Client: My target is a putative pre-16S rRNA nuclease from Chloroflexota: MGRFLSLDVGEKRVGVAICDETQTLARPLFTLKRASKQEDFAKLAAVCREHAIEKVIVGLPKTLRNEEGPQAQRVRRYAVEMQAVLSLPIEFWDERFSSVDAQERLASSNRRPRAKGEIDSAAAAIILQEYLDELTKNQPPTANN

My starting design is a 63-residue minibinder: SEPKRFFRRLLEELGKEYSPRMAFILAYLVRYEATPGRYSIEEMKEMYDALKEAFREWREERQ

Here is the predicted structure of the unmutated complex.
């Protein structure tokens, strides 16, 4: 089976995660600091080639009312432009753990804050894991390499 | 289970300082970082499932 990449698209950073070849476990891969779209998409294309990615899962942030807002529209636009460069299938997945929500409590913590990049790639991994888990609910188990 | 009990205690501690969403992400990072390469894919998936169940139970008790 091929591998999937997932993205948690933020204003300044993109969290990136990947799954194993059996599509069982998602893990954080890295966090991209956004530059130009040309530079960003070139980096993502190189990652997709390196890992033989066959589909990209893009998290869609929702408002507190569980609706798409302006952030989701910006993410959709980013994904459409990215797809034109990657030439890979893109699927959107509703995200309950956006990178914006993940950052809101760090300043008040007595615990040492984690680097923002670690939070972003972990959020991307959680998006992908939830996507993979939903797929297996709707499919019979298969033997894979 | 041991992993679920561990995550329950961790979420309760993190919940004192963090939103539920951040507590989940931080708990995920704690286990993922502990021993890369020491656990099989299946064992890591079981740990993720334990975290999800611990989170669900923790949230239901607080509602």

Where does it sit?

Consultant: Against the target's helical stretch from E118 to D133, the nearby F97 and D101, and a loop and strand spanning D20 to P28. All structures and outcomes here are computed, not measured.

Client: What about K45L with D49R, in the binder's third helix?

Consultant: K45 touches target T24 and Q129 and forms a salt bridge with D133, whose negative charge lies near binder D49. The mutant is about as likely to bind, by the model, so the start remains the current lead. L45 meets target L25, R49 finds no lasting partner, and binder R21 loses its bridge to D101. Relieved repulsion may offset the lost bridges.

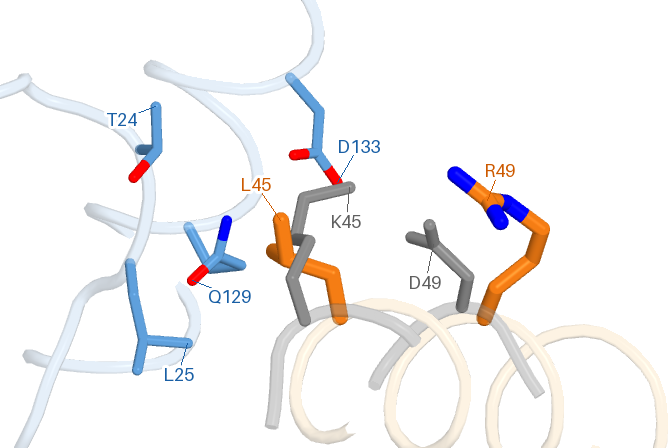
K45L and D49R near target T24, L25, Q129 and D133, with old side chains gray, new ones orange and target residues blue. Dashes in these pictures mark polar contacts in a single prediction; the text follows the consensus of the predictions, so the two can differ.

Client: And R31M, in helix 2?

Consultant: R31 has no consistent target contact. The mutation is expected to help, and this becomes the current lead. M31 has no partner either, so contacts don't explain the gain.

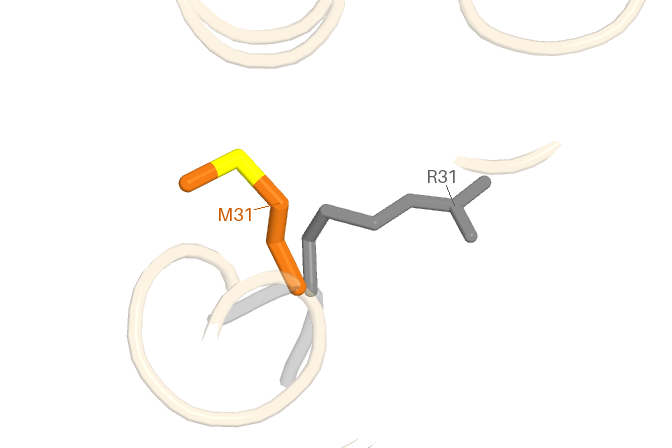
R31M, with no target residue close enough to draw.

Client: How does M44Q fare?

Consultant: M44, in helix 3, rests against target L25. By the model, the mutant is more likely to bind, so it is kept. Q44 still meets L25; perhaps glutamine offers similar reach with a tip better suited to water or nearby backbone.

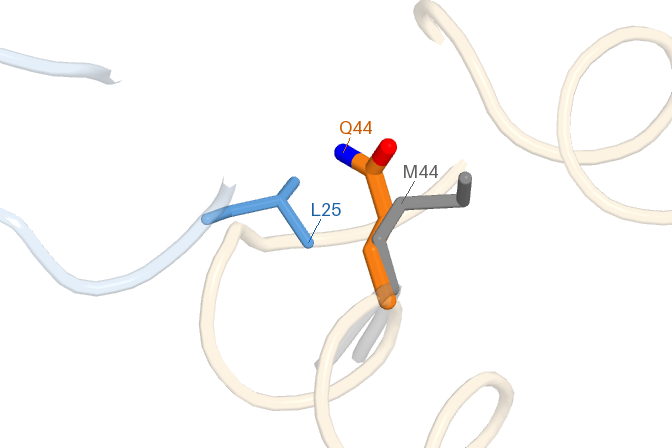
M44Q beside target L25.

Client: What does L29W do?

Consultant: L29, in helix 2, touches target R114, E118 and A122. Tryptophan is expected to hurt badly and is dropped. It keeps E118 and A122 and trades R114 for P28, but probably crowds a space that fits leucine.

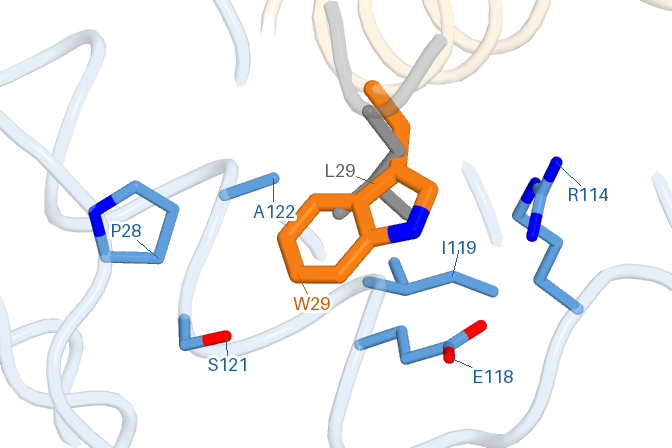
L29W among target P28, R114, E118 and A122.

Client: And F24I, in the same helix?

Consultant: F24 lies against target I126. The model makes this mutant less likely to bind, so F24 stays. I24 only grazes I126, suggesting that the shorter, branched side chain lacks the ring's reach.

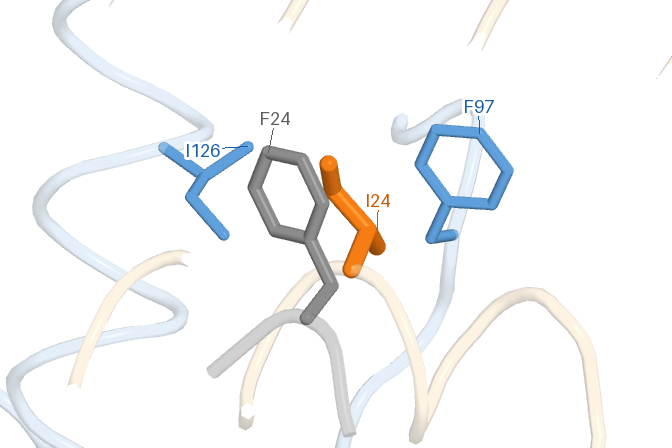
F24I near target F97 and I126.

Client: What about Y48L, in helix 3?

Consultant: Y48 contacts target Q129 and hydrogen-bonds to E130. Leucine is expected to hurt greatly and is rejected. The binder can no longer be placed reliably, possibly because both ring and hydroxyl are gone.

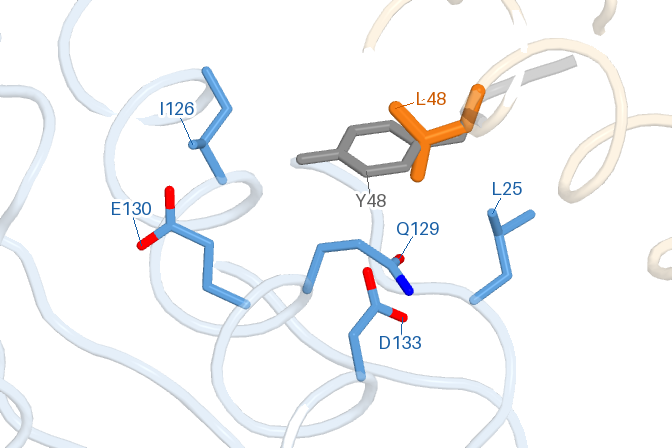
Y48L near target I126, Q129 and E130.

Client: What happens with Q44F?

Consultant: Q44 leans on target L25. The mutant is far less likely to bind, by the model, so glutamine stays. F44 still touches L25, but binder Y28 loses a hydrogen bond to the target's A26 backbone, and binder I41 leaves D20. The rigid ring may push its neighbors out of position.

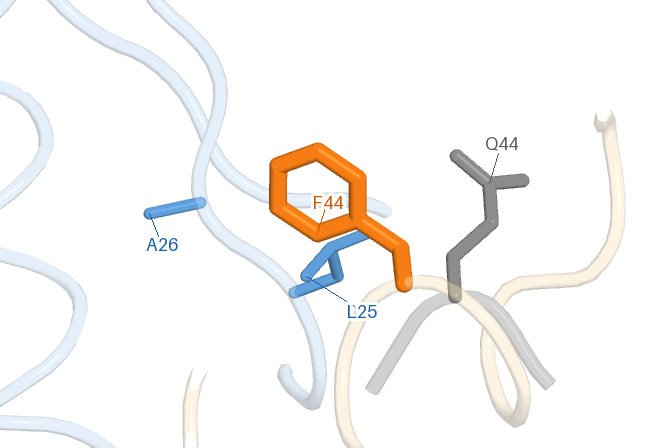
Q44F beside target L25 and A26.

Client: And M22E, in helix 2?

Consultant: M22 touches target I119. This is expected to hurt severely and is discarded. E22 moves to target A102 and R105, forming a salt bridge with the latter. Binder Y18 and L26 gain target L106, while I25 loses I119 and I126. The new contacts apparently cannot replace that hydrophobic packing.

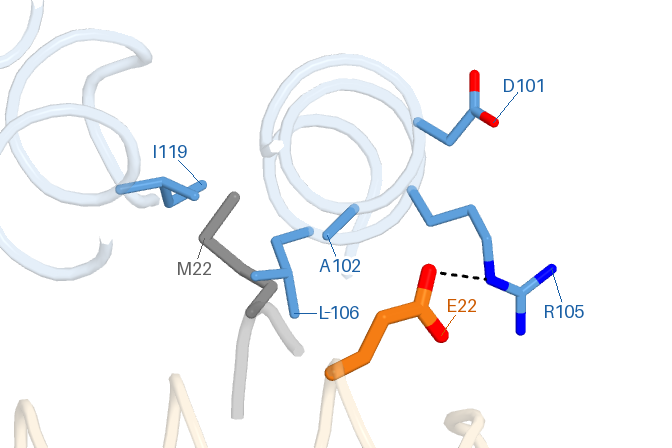
M22E near target A102, R105, L106 and I119.

Client: How about L26W, a turn further along?

Consultant: L26 lies against target R114. Binding is less likely, by the model, so leucine remains. W26 reaches both R111 and R114, but flexible arginines may offer a large ring little firm support.

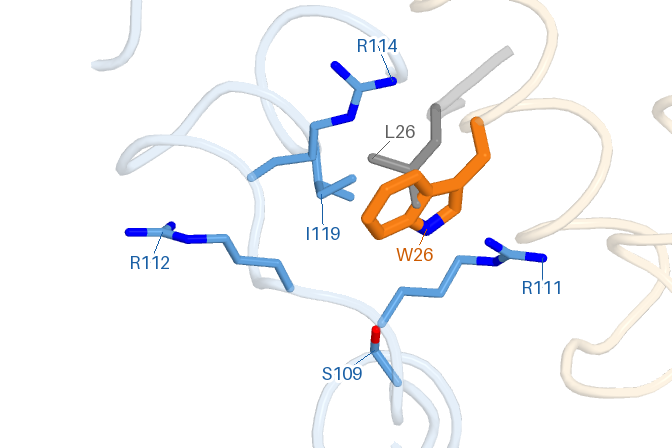
L26W near target R111, R114 and I119.

Client: What does F55I do?

Consultant: F55, in helix 3, meets target F97. The mutation is expected to hurt a great deal and is left out. I55 holds no lasting contact, so the likely cost is losing the packing between two aromatic rings.

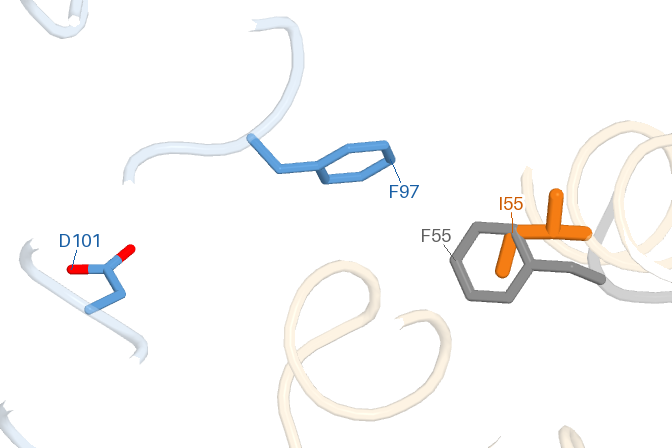
F55I near target F97 and D101.

Client: And E33L with I41L?

Consultant: E33, in helix 2, bridges to target R114 but sits near the like-charged E118. I41, in helix 3, touches target D20 and T24. The pair is expected to make little difference, so the current lead stands. L33 has no regular partner, while L41 keeps both contacts and adds L25. Losing an attraction and a repulsion together may even out.

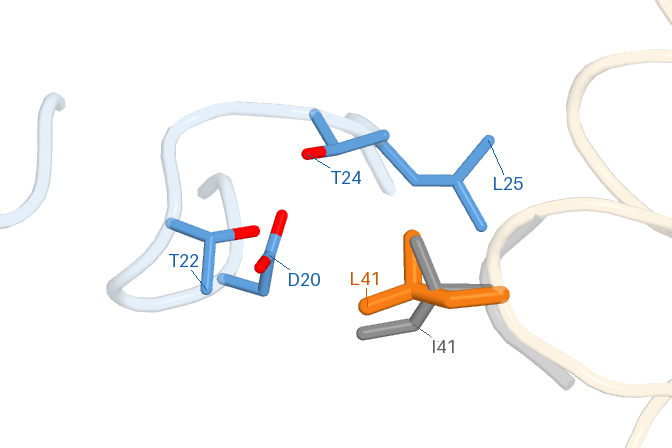
I41L near target D20, T24 and L25.

Client: What about Y48K?

Consultant: This replaces the tyrosine that meets target Q129 and E130. By the model, the mutant is much less likely to bind, and it is rejected. No dependable placement emerges. Lysine could in principle pair with E130, but like leucine it seems unable to stand in for a hydrogen-bonding ring.

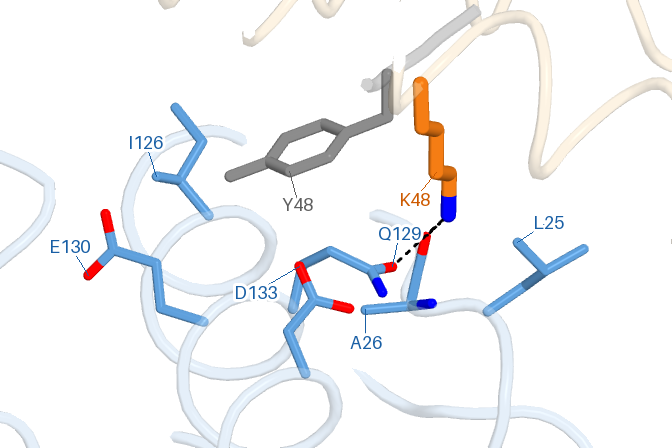
Y48K near target Q129, E130 and D133.

Client: How does S19D fare?

Consultant: S19, in a binder loop, has no settled target contact. Aspartate is expected to hurt, so serine stays. D19 touches target R105 without a salt bridge, which doesn't explain the decline.

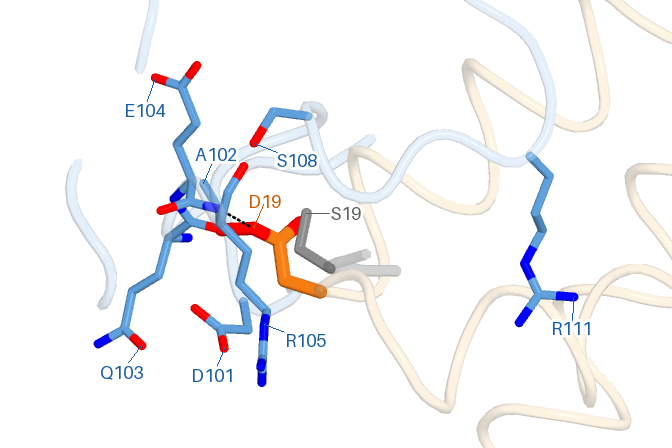
S19D near target D101, E104 and R105.

Client: And E33R with A50V?

Consultant: E33 pairs with target R114 close to E118, while A50, in helix 3, has no steady partner. This mutant is more likely to bind, by the model, and becomes the current lead. R33 forms a salt bridge with E118, and V50 stays off the target. Binder Y18 and M22 gain target P113, though K52 nears the like-charged R96 and Y28 loses its bond to A26. Turning repulsion into attraction plausibly helps, but neither mutation is tested alone.

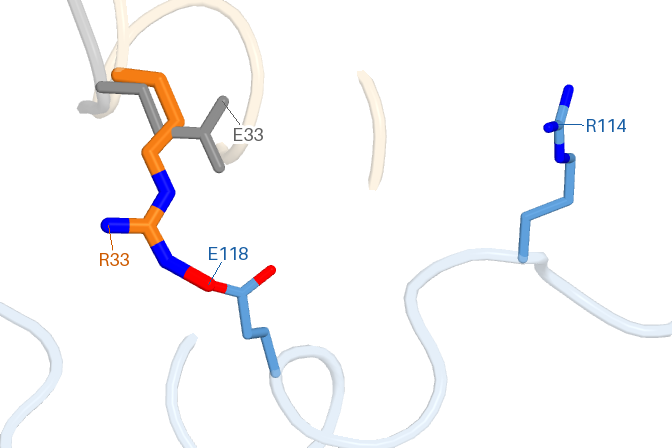
E33R near target R114 and E118.

Client: What about P36A with Y39E?

Consultant: Both sit in the loop between binder helices 2 and 3, without persistent target contacts. Together they are expected to help, and both are carried forward. Neither new residue engages the target, though binder K52 is no longer near R96. The loop may settle differently, but the cause is unclear.

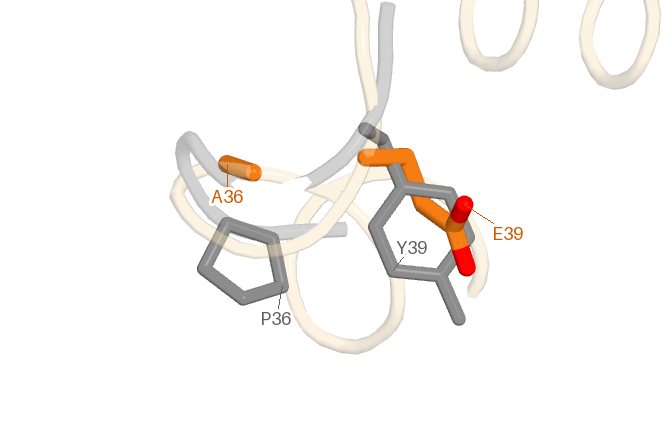
P36A and Y39E, with no target residue close enough to draw.

Client: And I25A with Q44A?

Consultant: I25, in helix 2, contacts target I119 and I126, while Q44 meets target L25. The model makes this mutant far less likely to bind, and it is dropped. Its position on the target becomes uncertain. Two alanines probably leave gaps, though their effects can't be separated.

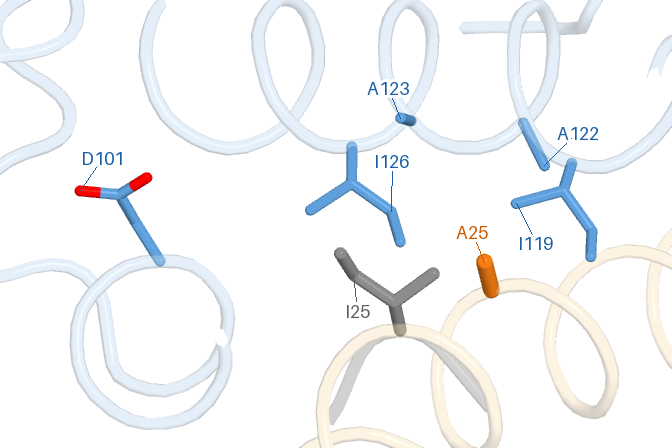
I25A near target I119, A122, A123 and I126.

Client: Which design comes out best?

Consultant: The one carrying R31M, E33R, P36A, Y39E, M44Q and A50V. Its interface is confidently predicted, and by the model it is far more likely to bind than the start: SEPKRFFRRLLEELGKEYSPRMAFILAYLVMYRATAGRESIEEQKEMYDVLKEAFREWREERQ

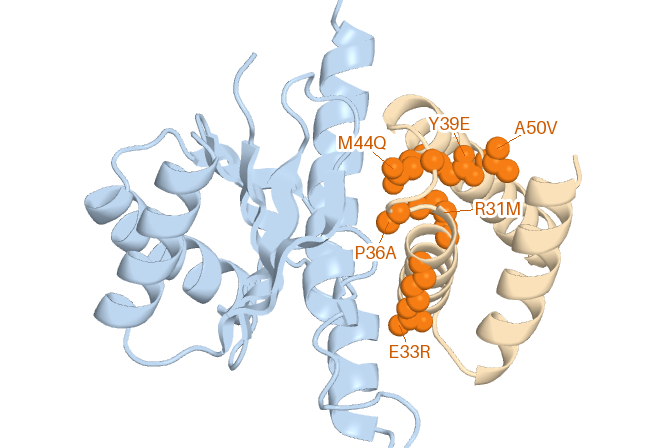
The final complex, with the target pale blue, the binder pale orange and side chains that differ from the start as orange spheres.

Client: What does this target want from a binder?

Consultant: The predictions favor a hydrophobic face on helix 2: M22, I25, L26 and L29 around target I119, and aromatic F24 and Y28 against I126. Binder Y32, I41 and a slender Q44 cover the target's loop and strand. They also favor tyrosine at 48 for target Q129 and E130, and phenylalanine at 55, although its F97 contact is absent from the final model. Positive R33, K45 and K52 complement target E118, E130 and D133, though their individual worth is untested.

They disfavor bulky rings at binder positions 26, 29 and 44, acidic residues at 19 and 22, removing the rings at 24, 48 or 55, and trimming 25 and 44 together.